The target is a thioredoxin from Bacillota, with the sequence: MIKELEKDTFKEDLQNGTVLVDFYSKTCGPCKMLSFILDDVDKTKGDDLSIIKIPFEENPDLVEEYGVEGYPTLIAFKDGEEVTRKAGLQQKPVILKMIEEAE

The starting design is a minibinder of 77 residues: SMSLDERARLIARRMADLIADKDEEEEAEEVDVEEFVKSAVGDSLSPADVKRLTALVQGYLREFLAEEYAKKRRRRQ

In silico complex, binder last:
Amino acid sequence: MIKELEKDTFKEDLQNGTVLVDFYSKTCGPCKMLSFILDDVDKTKGDDLSIIKIPFEENPDLVEEYGVEGYPTLIAFKDGEEVTRKAGLQQKPVILKMIEEAE
Amino acid sequence: SMSLDERARLIARRMADLIADKDEEEEAEEVDVEEFVKSAVGDSLSPADVKRLTALVQGYLREFLAEEYAKKRRRRQ
């Protein structure tokens, strides 16, 4: 499942299994391409993965909290704990490995 | 061993499939081909070869997207 940030439930959502967070910008070419790749990942993982997309410029509080330095940035969580992160555009095999590490 | 031209066609085919599957024609202009190429090849190519590969991918991507959008127009008619 893939969705945009819902601030009211975000911290609770992170507690539920494997979550991949994407800090992105709406005007960023690599972010647009990553979004297409994440849709493909979502089709592969289905209900086994939650993907939450966070607009970088609109959420300076979360950017600061998680120490995100730019976009796109992917962060994988397991049961609310950060497992790994990667900055920049990532291909599907790398993303699937990040997810596997958080399973 | 795959030639640079063969790699470009494969990368462009993958990009075209990802783009055409999701969005209308206008969003294809917003993608960053060079960054996609860099992420696909990692450190396996010199910067000069990455630039050559990017140019080849841009050409094939334009062709493949034109084909995909032409197919979509025919199905809608």

The site centers on a helical stretch of the target, where P30, M33, F36 and I37 offer a nonpolar surface bordered by the charged K32, D39, D40 and K43. Target loop residues L89 and Q91 extend it. The binder meets this surface with helix 1, helix 2 and the loop between them.

All structures and outcomes described here are computed, and none rests on a binding measurement. Each mutant is compared with the reference, the best design up to that point.

## Mutant 1: S39E

With S39E in binder helix 2, predicted binding is far weaker. The serine lies against target L89 and Q91 and hydrogen-bonds to the latter, whereas the mutant cannot be placed reliably on the target. Glutamate may be too long and too costly to bury here.

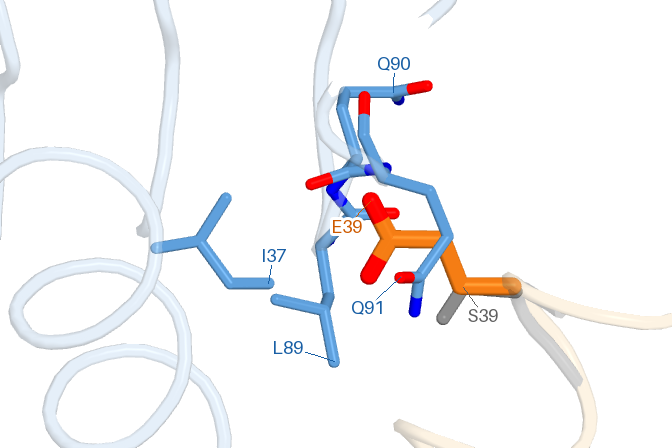
S39E laid onto the reference pose, with the old side chain in gray, the new in orange and target I37, L89, Q90 and Q91 in blue. Each close-up shows one of several predicted models, with close polar atoms joined by dashes; the description keeps to bonds found in a majority of the models.

## Mutant 2: D21A

Predicted affinity rises with D21A in helix 1, and this mutant becomes the reference. Alanine gives up a salt bridge to target K43 and only grazes that residue. Meanwhile, binder E26 replaces binder E27 as the partner of target K32 and also meets target F36. The lost bridge is apparently dispensable, and the new loop contacts may account for the gain.

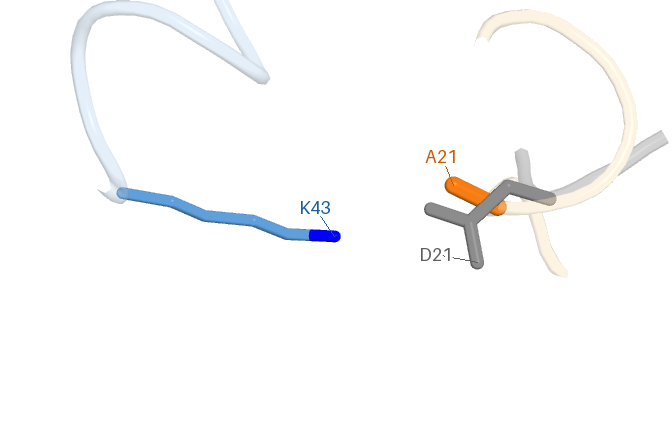
D21A beside target K43.

## Mutant 3: A21L

At the same position, A21L is predicted to destabilize the complex. Alanine has only marginal contact with target K43, and leucine leaves the binding mode uncertain. Since alanine outranks both aspartate and leucine, a small side chain seems to suit this polar edge.

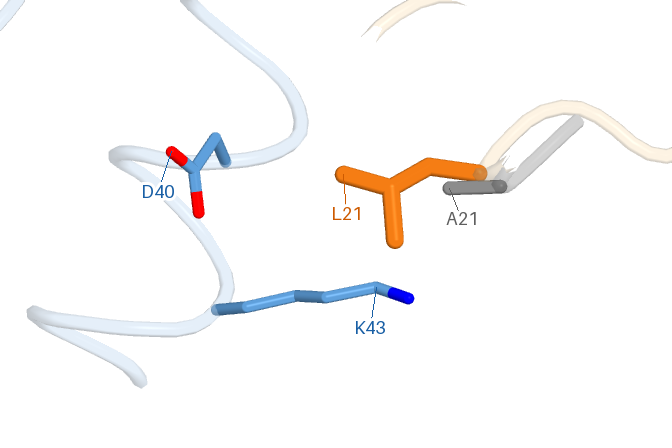
A21L near target D40 and K43.

## Mutant 4: F36L

The helix 2 change F36L makes predicted affinity fall sharply. The binder's phenylalanine spans target M33, I37, L89 and Q91, and no dependable complex emerges with leucine. A smaller, branched side chain probably cannot bridge the target's helix and loop as the flat ring does.

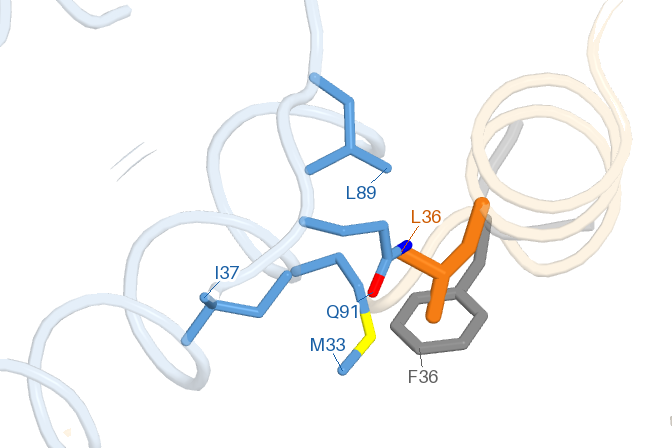
Binder F36L laid onto the reference pose, among target M33, I37, L89 and Q91.

## Mutant 5: S39Y

S39Y gives much weaker predicted binding. Where serine fits against target L89 and Q91, tyrosine yields no convincing bound arrangement. Both carry a hydroxyl, so this result, together with S39E, suggests a limit on size.

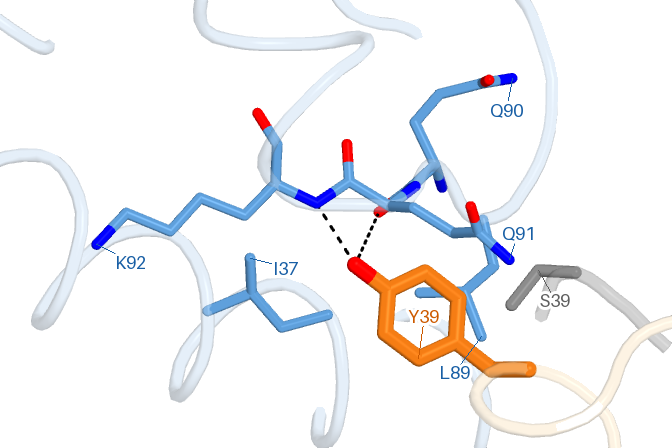
S39Y with target I37, L89, Q90, Q91 and K92.

## Mutant 6: L18V

In helix 1, L18V is predicted to destabilize the complex severely. Leucine covers target M33, F36, I37 and D40 at the heart of the site, while the mutant's placement is uncertain. Valine is shorter and less favorable in a helix, and either property could be responsible.

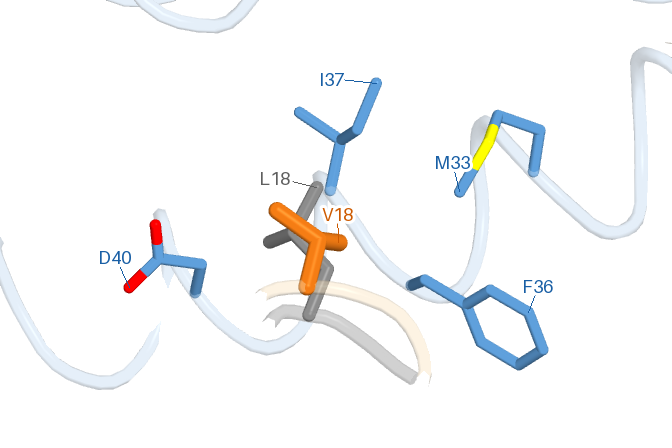
L18V facing target M33, F36, I37 and D40.

## Mutant 7: R14L

Predicted affinity falls steeply with R14L, also in helix 1. Arginine forms a salt bridge with target D40, which leucine cannot do, and the mutant has no well-defined position on the target. This charge pair plausibly helps anchor the helix.

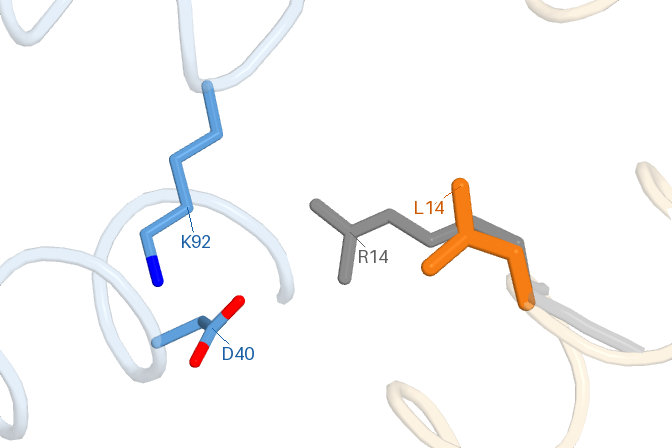
R14L laid onto the reference pose, near target D40 and K92.

## Mutant 8: E30R

Reversing a loop charge with E30R makes predicted binding weaker. The glutamate's salt bridge to target K32 gives way to a hydrogen bond from arginine to the backbone of target K26. Binder E26 loses target K32 and F36, although binder E27 takes up that lysine and binder K22 settles against target D39. A positive charge is probably unwelcome so near target K32.

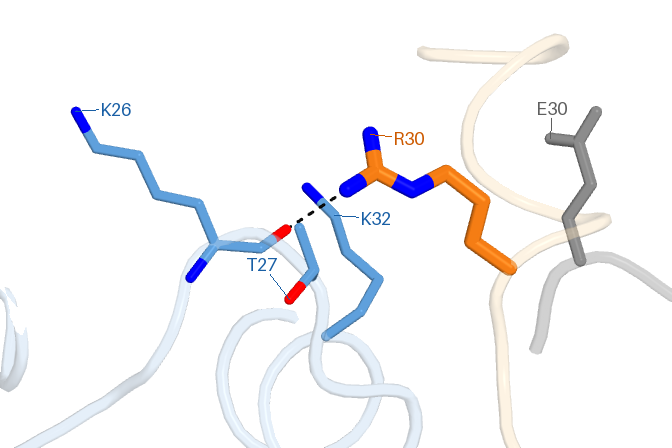
E30R with target K26, T27 and K32.

## Mutant 9: I19A

I19A, in helix 1, brings a large fall in predicted affinity. Isoleucine rests on target M33 and F36, and with alanine no reliable complex is obtained. A methyl group likely covers too little of this hydrophobic patch.

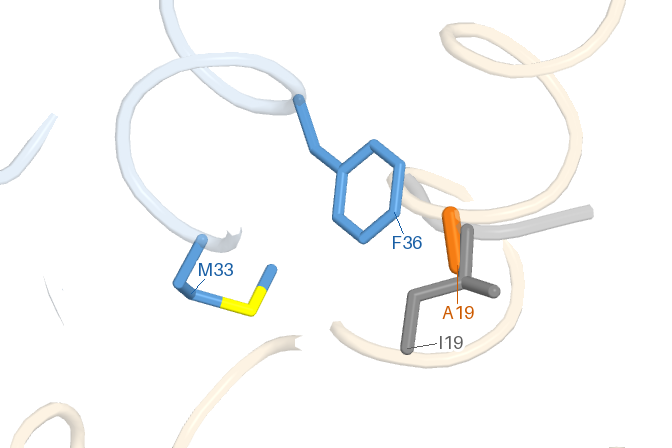
I19A laid onto the reference pose, opposite target M33 and F36.

## Mutant 10: D32G

The loop change D32G is predicted to stabilize the complex greatly, and it joins D21A in the reference. Aspartate sits against target G29 and P30, whereas glycine merely brushes them and target L89. Binder F36 gains a backbone hydrogen bond with target Q91 and binder K22 leans on target D39, while binder S39 loses target L89. Removing the side chain may relieve crowding, or permit a loop conformation that seats helix 2 better.

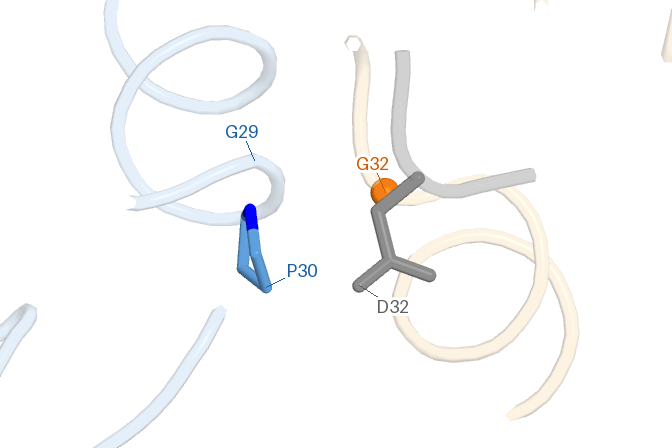
D32G beside target G29 and P30.

## Mutant 11: E35I

Predicted binding is far weaker after E35I in helix 2. Both side chains touch target P30 and L89, so the local contacts do not explain the result. Binder S39 regains target L89, but the backbone hydrogen bond between binder F36 and target Q91 disappears, perhaps because the β-branched isoleucine shifts the helix.

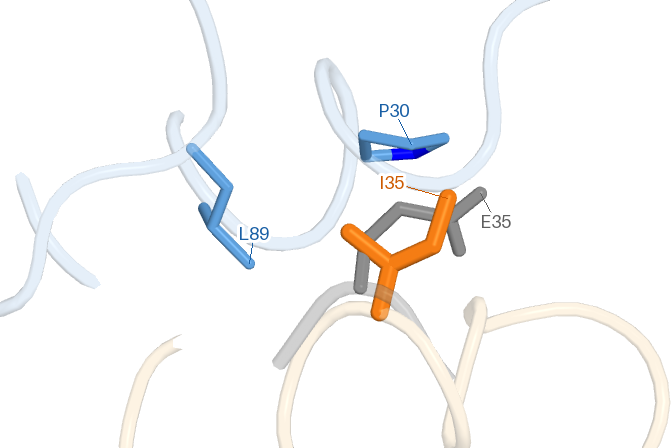
E35I next to target P30 and L89.

## Mutant 12: E30L

E30L is predicted to destabilize the complex markedly. In the current reference the glutamate only skims target G29 and K32, and leucine makes no lasting contact. Binder E26 loses target K32 and F36, and binder L18 loses target M33, though binder V31 reaches target G29. The acid may help position the loop even when its direct contact is slight.

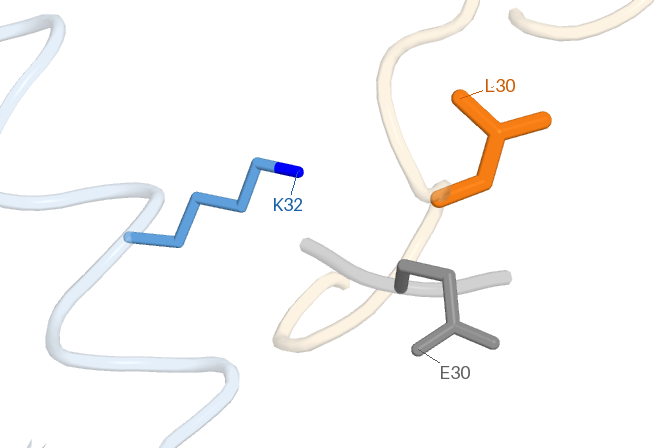
E30L near target K32.

## Mutant 13: K22W

With K22W in the loop, predicted affinity falls substantially. Tryptophan keeps the lysine's contact with target F36 and D39 but cannot form its salt bridge to that aspartate. Binder V31 also leaves target M33, while binder S39 gains contact with target Q91. Added nonpolar surface seems a poor substitute for the charge pair.

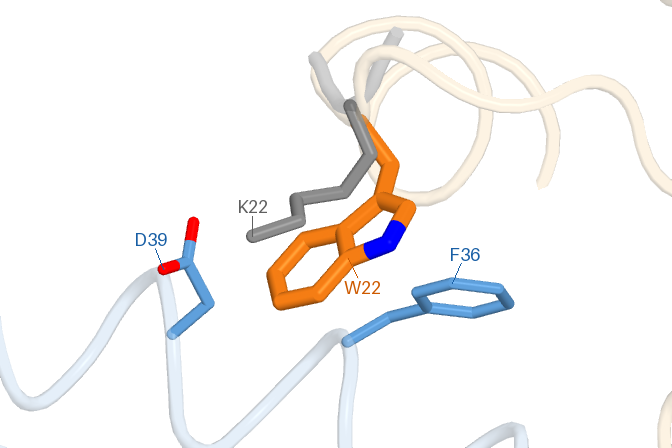
K22W against target F36 and D39.

## Mutant 14: S39V

S39V leads to weaker predicted binding. Valine fits against target L89 and Q91 but lacks the serine's hydrogen bond to the latter, and binder V31 loses target M33. Taken with glutamate and tyrosine, this suggests that the position needs both small size and a hydrogen-bonding group.

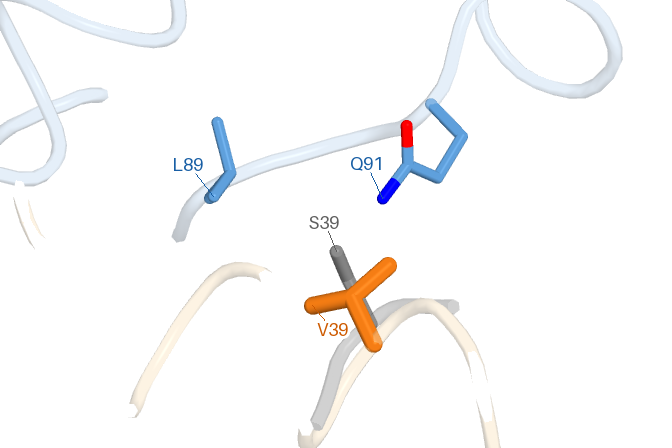
S39V beside target L89 and Q91.

## Mutant 15: F36Y

Predicted binding is stronger with the binder change F36Y, which is carried into the reference. Tyrosine retains the contacts with target M33, I37, L89 and Q91, including the backbone hydrogen bond, and adds a side-chain hydrogen bond to target Q91. That bond is the likely source of the gain. Elsewhere, binder S39 recovers target L89, and binder R14 comes close to the like-charged target K92.

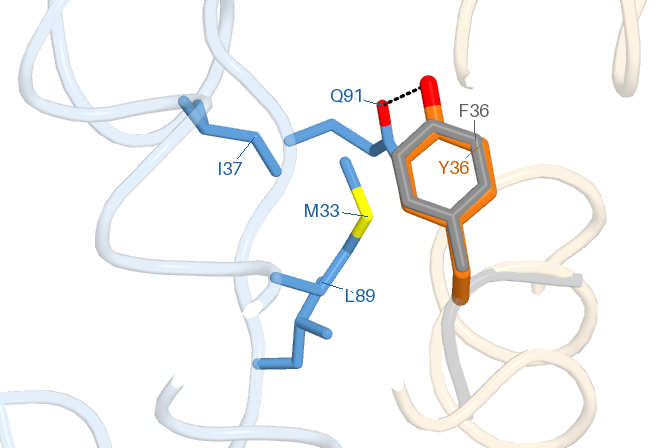
Binder F36Y among target M33, I37, L89 and Q91.

## Mutant 16: G32Q

G32Q causes a steep fall in predicted affinity. Glutamine presses against target G29, which glycine scarcely reaches. Binder R14 moves away from target K92 and loses its salt bridge to target D40, and binder K22 lies less closely on target D39. As with aspartate, a side chain here appears to disturb the seating of the wider interface.

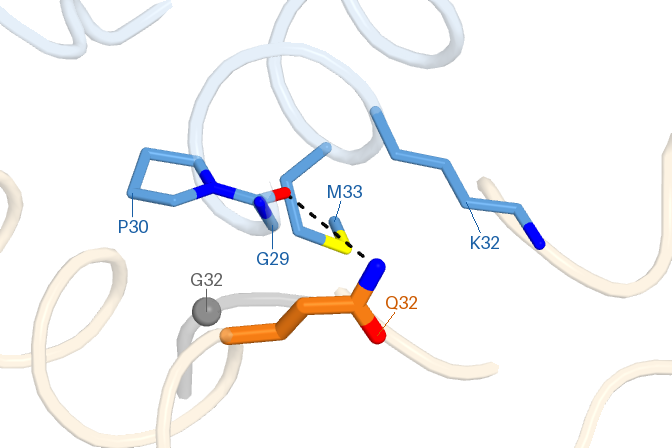
G32Q with target G29, P30, K32 and M33.

## Mutant 17: I19W

I19W is predicted to destabilize the complex greatly. In place of the isoleucine's fit on target M33 and F36, tryptophan gives no trustworthy bound structure. With alanine also disfavored, the patch seems to require a hydrophobic residue of intermediate size.

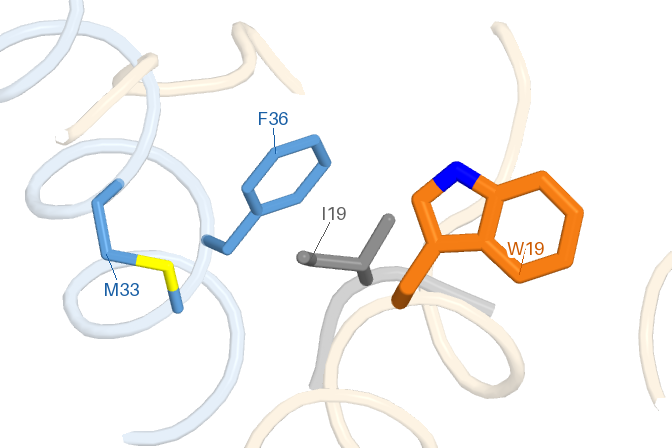
I19W laid onto the reference pose, opposite target M33 and F36.

## Mutant 18: M15F

For M15F in helix 1, predicted binding is much weaker. The binder's methionine touches target M33, whereas the mutant's binding mode is unresolved. A rigid ring may not fit the space that a flexible chain occupies.

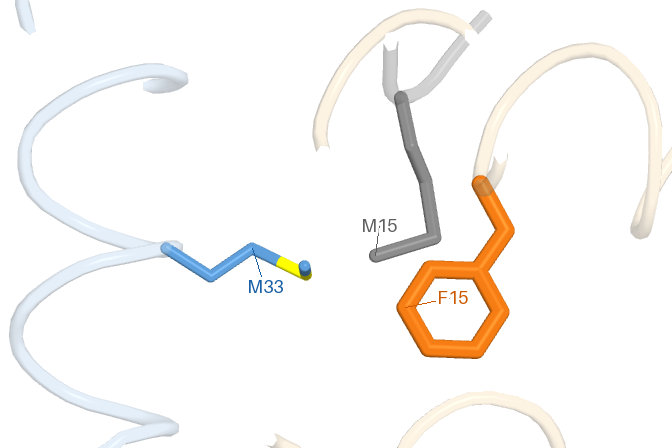
M15F near target M33.

## Mutant 19: E30D

E30D leaves predicted affinity essentially unchanged, and the reference keeps its glutamate. That glutamate forms a salt bridge with target K32, while the shorter aspartate makes only glancing contact with target G29 and K32. Set beside arginine and leucine, this implies that negative charge matters more than the particular bridge.

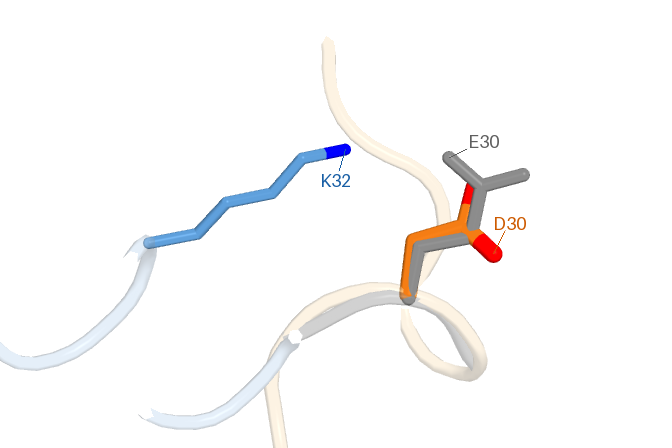
E30D near target K32.

## The final design

The best design of the series carries D21A, D32G and F36Y, and has the sequence: SMSLDERARLIARRMADLIAAKDEEEEAEEVGVEEYVKSAVGDSLSPADVKRLTALVQGYLREFLAEEYAKKRRRRQ

Its predicted binding is far stronger than that of the starting design, and its interface is modelled with confidence.

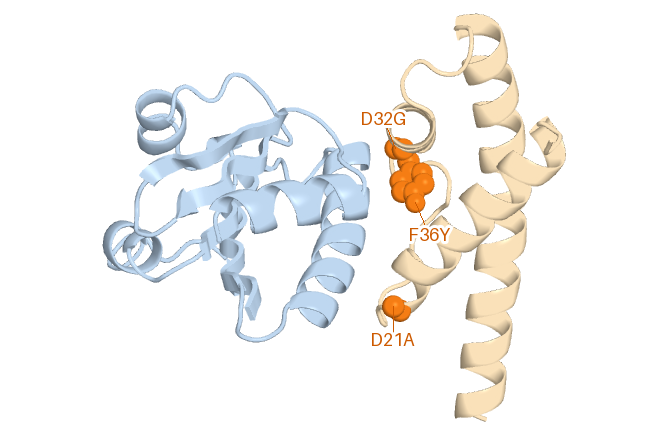
The whole final complex, with the target in pale blue, the binder in pale orange and the side chains that differ from the start as orange spheres.

## What the target wants from a binder

The predictions favor a closely fitted hydrophobic center, with binder M15, L18 and I19 covering the patch formed by target M33, F36 and I37. These positions prefer medium-sized, nonaromatic side chains. Binder position 36 prefers an aromatic ring, best of those tried a tyrosine that hydrogen-bonds to target Q91, and position 39 a small serine that bonds to the same residue.

Around this center, the predictions favor complementary charges: binder R14 opposite target D40, binder K22 opposite target D39, and either acid at binder position 30 near target K32. Elsewhere in the binder, alanine ranks best at 21 and glycine at 32, despite making little contact, and glutamate is preferred to isoleucine at 35.

The binder changes to avoid, by these predictions, are shrinking 18, 19 or 36, placing aromatic rings at 15 or 19, enlarging 21, 32 or 39, reversing the charge at 30, and exchanging the charged residues at 14, 22, 30 or 35 for hydrophobic ones.